# Nanobody design against a coatomer beta C-terminal domain-containing protein

A phenylalanine on a β-strand is the landmark of this site, where aromatic and aliphatic side chains lie among acidic and polar ones. The target is a coatomer beta subunit C-terminal domain-containing protein from Eumetazoa, possibly just one domain of it, and the binder is a 118-residue nanobody. No binder here has been made or tested, so all structures and outcomes are predictions.

Target sequence: MIQFIILNLQLLSGFSDPVYAEAYVNVNQYDIVLDVLVVNQSSDTLQNLSLELSTVGDLKLVDKPTPLTLAPHDFTNIKATVKVTSTENGIIFSTIAYDVRGSTSDRLCVYLQDIRIDIMVS

Starting nanobody: QVQLQESGGGLVQAGGSLRLSCAASGTSFIVIIMGWYRQAPGKEREFVATIWRDGTPKYADSVKGRFTISRDNAKNTVYLQMNSLKPEDTAVYYCAVAVLGGGYSAYWGQGTQVTVSS

Numbering is sequential along each chain and follows no antibody scheme. Each trial mutates the nanobody and is compared with the working design, the best one up to that point.

## 1. Ile30Pro

Ile30, in CDR1, has no lasting contact with the target. With proline here, the modelled interface deteriorates. Proline makes no steady contact either, and binder Arg45 gains a salt bridge to target Asp74. These contacts do not explain the loss.

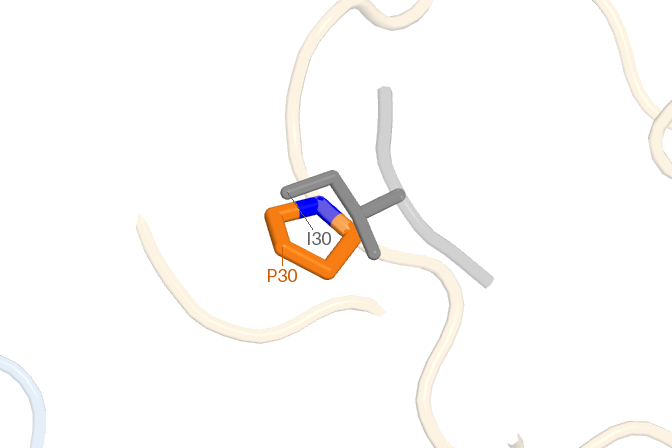
Ile30Pro, with no target residue near enough to draw; close-ups show the old side chain in gray, the new one in orange and target residues in blue. Only one of the repeated predictions is pictured each time, with dashes for its possible hydrogen bonds; the text counts only contacts that most of the models share.

## 2. Ser105Gly/Ala106Pro

In CDR3, Ser105 grazes target Asn77 and Ala106 rests on target Phe75. Predicted affinity increases, and the double mutant becomes the working design.

Both positions keep their partners, but the pose shifts. Binder Ile33 reaches target Val39, binder Arg53 forms a salt bridge with target Glu22, and the binder's Val99 backbone hydrogen-bonds to target Asn77. Binder Tyr104 leaves target Glu22, and binder Gly102 loses its bond to target Asn26. A flexible glycine beside a rigid proline may reshape the loop, though neither can be credited alone.

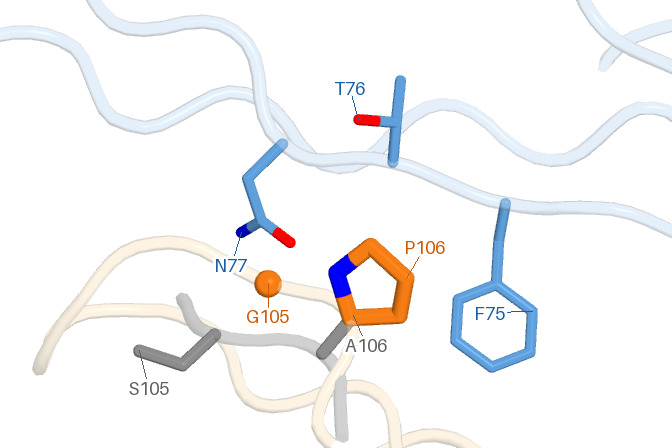
Ser105Gly/Ala106Pro with target Phe75, Thr76 and Asn77.

## 3. Lys58Tyr

Lys58, in CDR2, hydrogen-bonds to the backbone of target Gln41. Predicted affinity is essentially unchanged, and lysine stays. Tyrosine finds no steady partner, which suggests the lost bond is worth little.

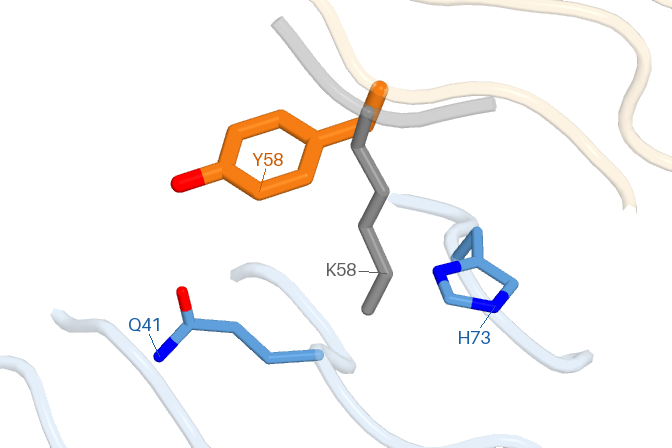
Lys58Tyr with target Gln41 and His73.

## 4. Phe29Tyr/Ile32Met

In CDR1, Phe29 has no steady partner, while Ile32 lies against target Leu37. The pair is computed to be unfavorable.

Tyr29 remains unengaged and Met32 still meets target Leu37. The binder's Gly102 and Gly103 gain backbone bonds to target Asp35, but its Arg53 loses the salt bridge and its Leu100 comes off target Leu37. These indirect losses may be the cost, and either mutation could cause them.

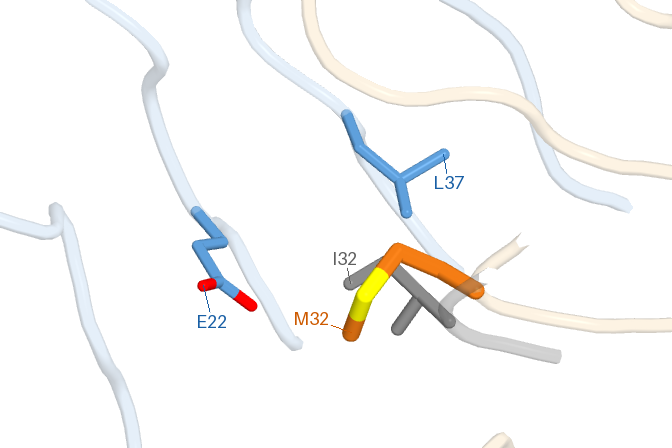
Ile32Met with target Glu22 and Leu37.

## 5. Ile32Pro

Ile32's contact with target Leu37 is now probed alone. The modelled interface holds about level, and the mutation is not kept. Proline covers the same leucine, so a compact nonpolar ring seems sufficient here.

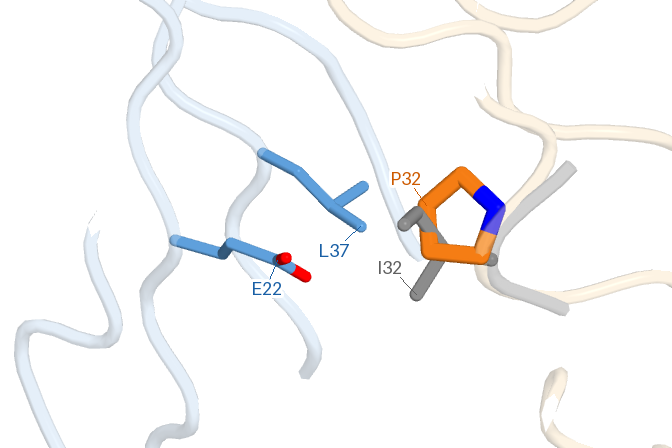
Ile32Pro with target Glu22 and Leu37.

## 6. Val97Asp

Val97, at the base of CDR3, only brushes target Phe75. Predicted affinity decreases sharply, and no reliable pose emerges. With so little direct contact at stake, the likelier cause is a charge disturbing the nonpolar footing of the loop.

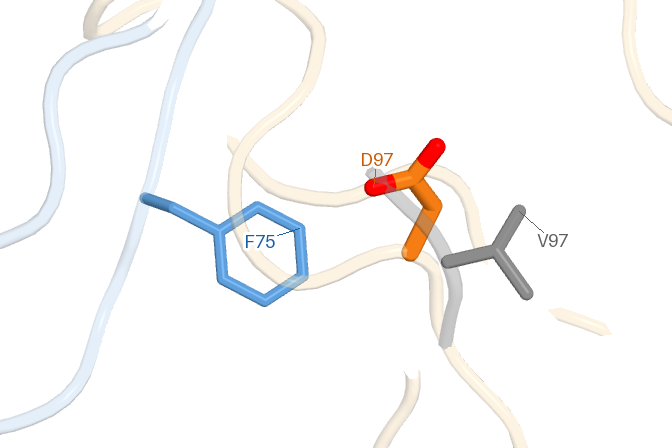
Val97Asp beside target Phe75, with the variant laid onto the earlier design's pose.

## 7. Gly101Asn

Gly101, in CDR3, hydrogen-bonds through its backbone to target Asp35. The mutation is computed to be roughly neutral and is set aside. Asparagine keeps that bond, leans on target Tyr24 and hydrogen-bonds to target Asn26. The cost of removing water from its amide may offset these additions.

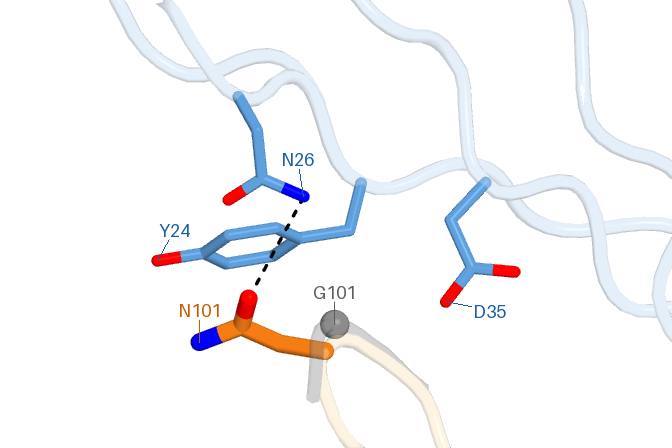
Gly101Asn with target Tyr24, Asn26 and Asp35.

## 8. Asp54Trp

Asp54, in CDR2, is in faint contact with target Phe15. The variant is predicted to bind about as tightly, so aspartate remains. Tryptophan settles against target Phe15 and Tyr20, a natural aromatic match that apparently adds little in this spot.

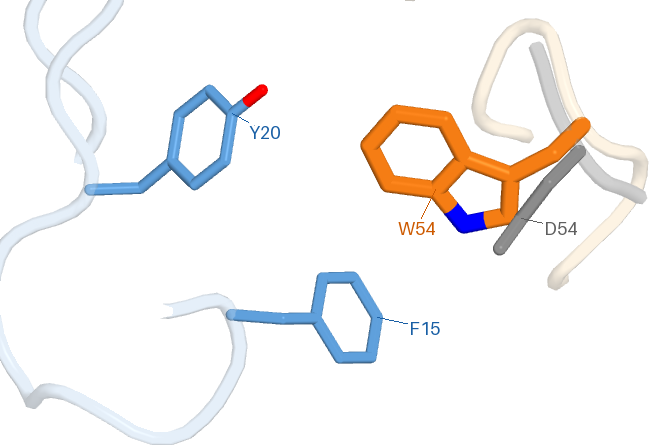
Asp54Trp with target Phe15 and Tyr20.

## 9. Leu100Ser

Leu100, in CDR3, nestles among target Glu22, Tyr24, Asp35 and Leu37. The modelled interface deteriorates severely. Serine retains only target Tyr24, and is probably too small and polar to fill the space between these strand residues.

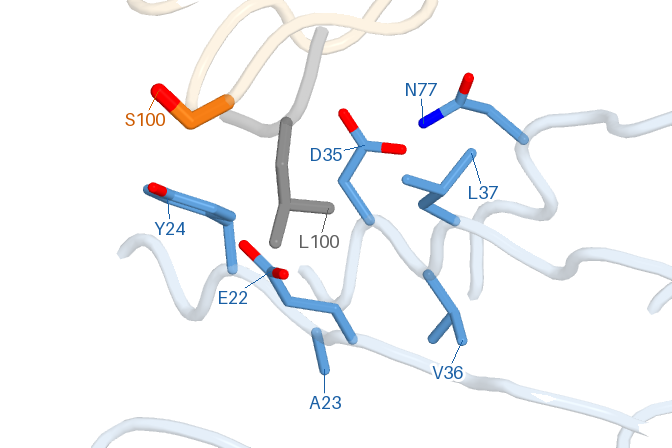
Leu100Ser with target Glu22, Tyr24, Asp35, Leu37 and their neighbors.

## 10. Leu100Met

The same leucine, spanning target Glu22, Tyr24, Asp35 and Leu37, is exchanged for an unbranched side chain of similar size. This is computed to be strongly unfavorable, and the pose becomes uncertain. Hydrophobicity alone appears insufficient, and leucine's forked shape may matter.

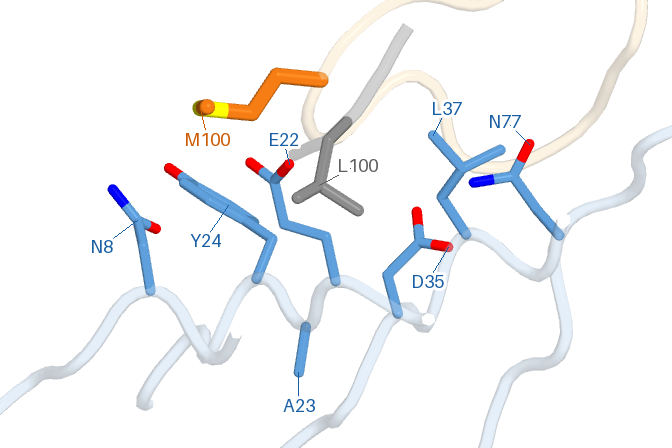
Leu100Met with nearby target residues including Glu22, Tyr24, Asp35 and Leu37.

## 11. Leu100Gln/Gly103Arg

Leu100 sits between target Tyr24 and Leu37, and Gly103 skims target Asp35 and Asn77. The variant is predicted to bind much more weakly, with no dependable pose. Losing leucine could account for this, so arginine's own effect is unknown.

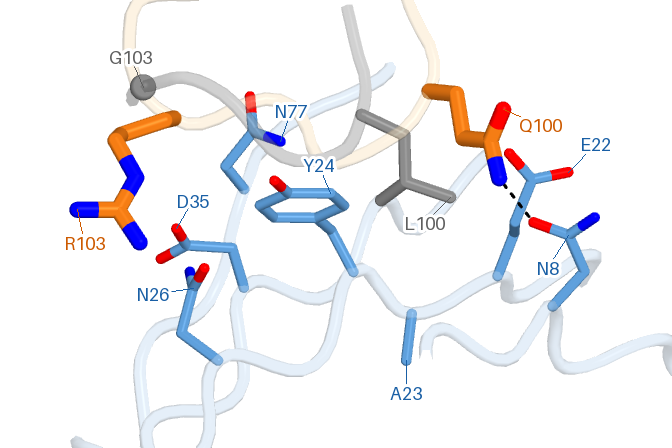
Leu100Gln/Gly103Arg with target residues including Glu22, Tyr24, Asp35 and Asn77.

## 12. Phe29Met/Leu100Met

Here the unengaged Phe29 changes together with Leu100, which covers target Glu22, Tyr24, Asp35 and Leu37. Predicted affinity decreases steeply.

Met29 just reaches target Tyr24. Met100 lies along target Glu22, Ala23 and Tyr24 but misses Asp35 and Leu37, and binder Val99 loses its backbone bond to target Asn77. Methionine seems to follow one strand where leucine bridges to the next.

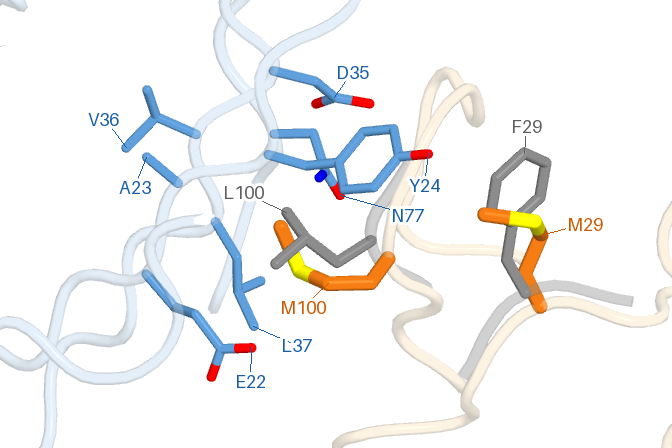
Phe29Met/Leu100Met with target residues including Glu22, Ala23, Tyr24 and Leu37.

## 13. Leu100Val/Gly101Asn

Leu100 bridges target Tyr24 and Leu37, while the Gly101 backbone bonds to target Asp35. The combination is predicted to bind more weakly. Asn101 repeats its contacts from trial 7, but Val100 touches only target Tyr24. Since the asparagine is neutral alone, valine's shorter reach is the probable cause.

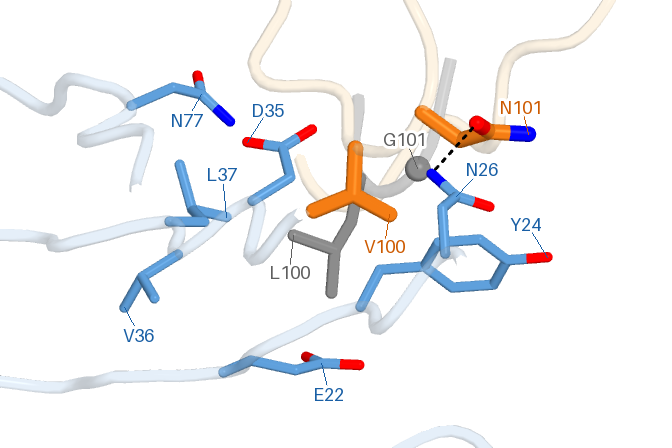
Leu100Val/Gly101Asn with target residues including Tyr24, Asn26, Asp35 and Leu37.

## 14. Gly103Trp/Tyr104Trp

In CDR3, Gly103 lightly touches target Asp35 and Asn77, and Tyr104 rests against target Lys79. Predicted affinity barely moves, and the pair is not adopted.

Trp103 spreads over target Val33, Leu34, Asp35 and Lys79, with a backbone bond to Asp35, while Trp104 merely grazes target Asn77. Gain and loss may cancel, or this area may contribute little.

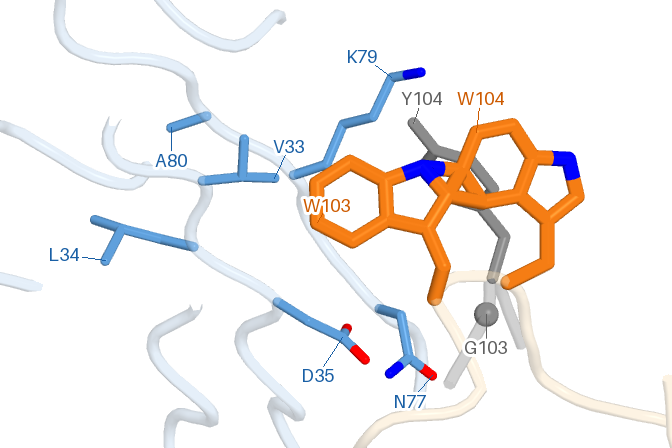
Gly103Trp/Tyr104Trp with target residues including Val33, Leu34, Asp35, Asn77 and Lys79.

## 15. Gly102Thr

Gly102, in CDR3, has no steady partner in the working design. The modelled interface improves, and threonine is carried forward.

The backbones of binder Thr102 and Gly103 now hydrogen-bond to target Asp35. Binder Pro106 also reaches target Thr76, while binder Tyr104 leaves target Lys79. Threonine restricts the backbone more than glycine and may steady the loop around the aspartate. Similar bonds appear in the unfavorable trials 4 and 12, so they do not guarantee a gain.

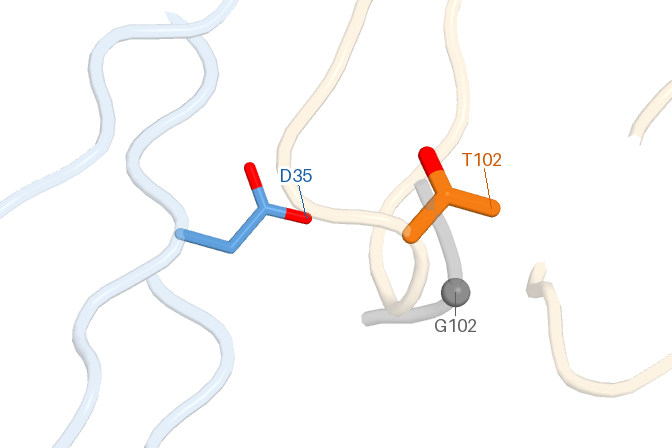
Gly102Thr with target Asp35.

## 16. Leu100Ser/Gly101Val

Leu100 now contacts target Leu9 as well as Glu22, Tyr24, Asp35 and Leu37, and Gly101 keeps its backbone bond to target Asp35. The pair is computed to be highly unfavorable and yields no trustworthy pose. Serine alone is costly in trial 9, so valine's share cannot be judged.

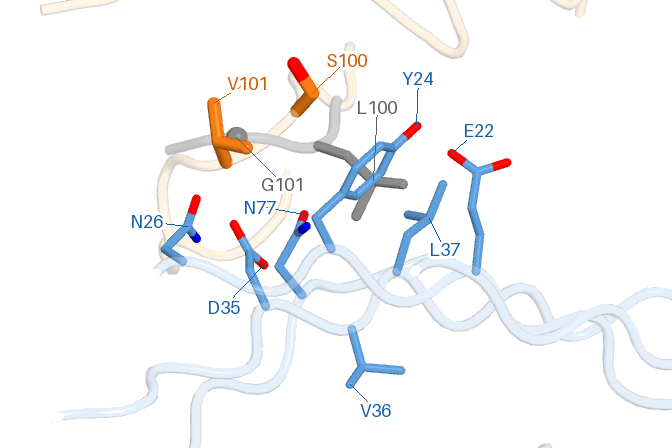
Leu100Ser/Gly101Val with target residues including Glu22, Tyr24, Asp35 and Leu37.

## 17. Leu100Pro

Leu100, set among target Leu9, Glu22, Tyr24, Asp35 and Leu37, becomes proline. The modelled interface deteriorates greatly. Only the contact with target Tyr24 survives, and binder Ile30 loses its own hold on that tyrosine. The ring probably lacks leucine's reach and may also distort the loop.

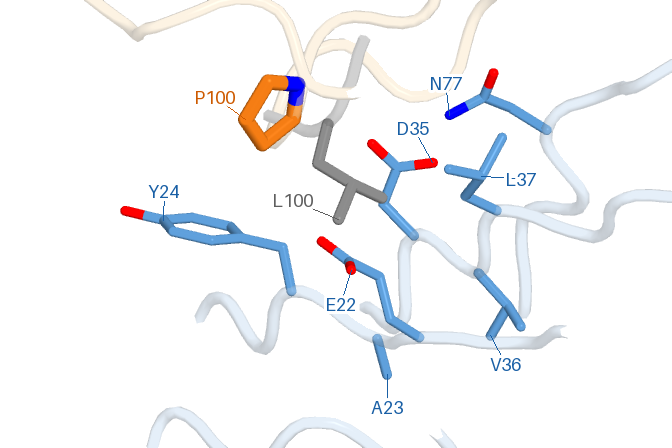
Leu100Pro with target residues including Glu22, Tyr24, Asp35 and Leu37.

## 18. Arg53Tyr/Leu100Tyr

Arg53, in CDR2, forms the salt bridge to target Glu22, and Leu100 fills the space beside it. The variant is predicted to bind far more weakly, in a shifted pose.

Tyr53 has no steady partner, and Tyr100 only skims target Ile5, Tyr20 and Glu22. The backbone of binder residues 101–103 bonds to target Glu22, while binder Ile30, Ile32 and Ile33 lose target Tyr24, Leu37 and Val39, respectively. Tyrosine may be too bulky at position 100, but the lost salt bridge could also contribute.

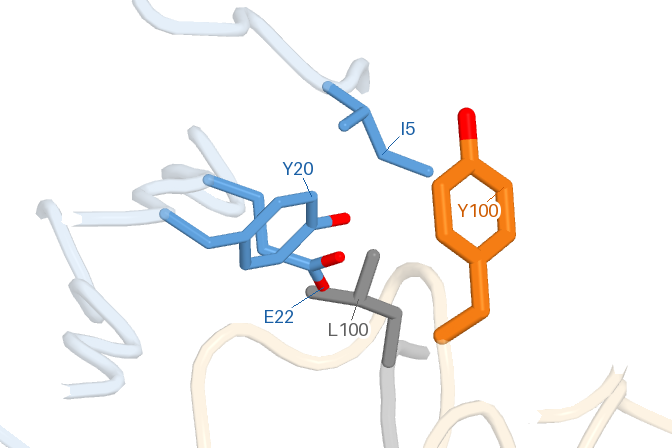
Leu100Tyr with target Ile5, Tyr20 and Glu22, with the old binder laid onto the new pose.

## 19. Ala96Val

Ala96, at the start of CDR3, sits at the margin of target Phe75. The modelled interface is much the same, and alanine is retained. Valine meets the ring more fully, but binder Tyr37 gives up its contact with it and hydrogen-bonds to target Asp74. One nonpolar contact apparently replaces another.

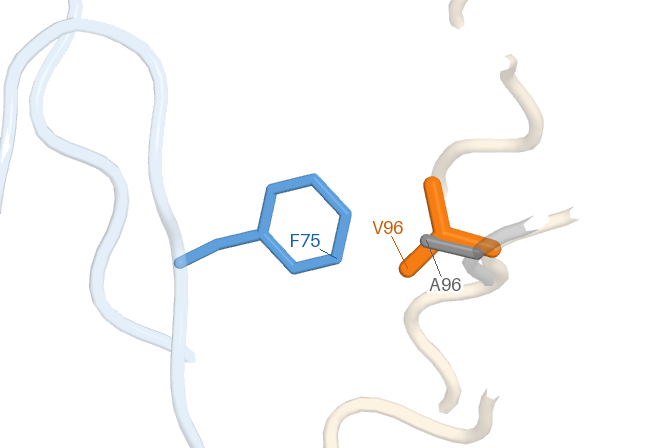
Ala96Val with target Phe75.

## The final design

The best design overall is Gly102Thr/Ser105Gly/Ala106Pro, from trials 2 and 15. It is predicted to bind much more tightly than the starting nanobody, although confidence in its modelled interface is only moderate.

Final nanobody: QVQLQESGGGLVQAGGSLRLSCAASGTSFIVIIMGWYRQAPGKEREFVATIWRDGTPKYADSVKGRFTISRDNAKNTVYLQMNSLKPEDTAVYYCAVAVLGTGYGPYWGQGTQVTVSS

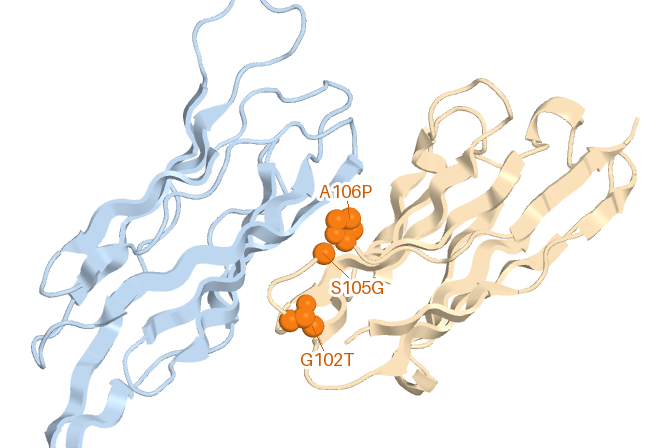
The final complex, with the target in pale blue, the binder in pale orange and side chains that differ from the start as orange spheres.

## What this target wants from a binder

Above all, the predictions favor leucine at binder position 100, reaching across target Leu9, Glu22, Tyr24, Asp35 and Leu37. Every variant that replaces it fares worse, whether the substitute is shorter, unbranched, polar or aromatic.

Around it, the models place nonpolar binder side chains on nonpolar target surface. Binder Ile30 meets target Leu9 and Tyr24, binder Ile32 and Ala98 meet target Leu37, and binder Ile33, Tyr37, Ala98 and Pro106 surround target Phe75. Binder Trp52 covers target Tyr20 and Val39, and binder Phe47 lies on target His73, though neither is varied here.

The favored polar contacts come largely from the CDR3 backbone, with residues 101–103 bonding to target Asp35 and Val99 to target Asn77. Binder Arg53 adds a positive charge opposite target Glu22, although no trial isolates its value. The predicted gains seem to come from loop shape, through Thr102 and the Gly105–Pro106 pair.

The predictions argue against aspartate at binder position 97, proline at 30 and the Tyr29/Met32 combination. Larger side chains at 54, 58, 96, 101 and the 103–104 pair are tolerated but bring no computed benefit, even where they add contacts.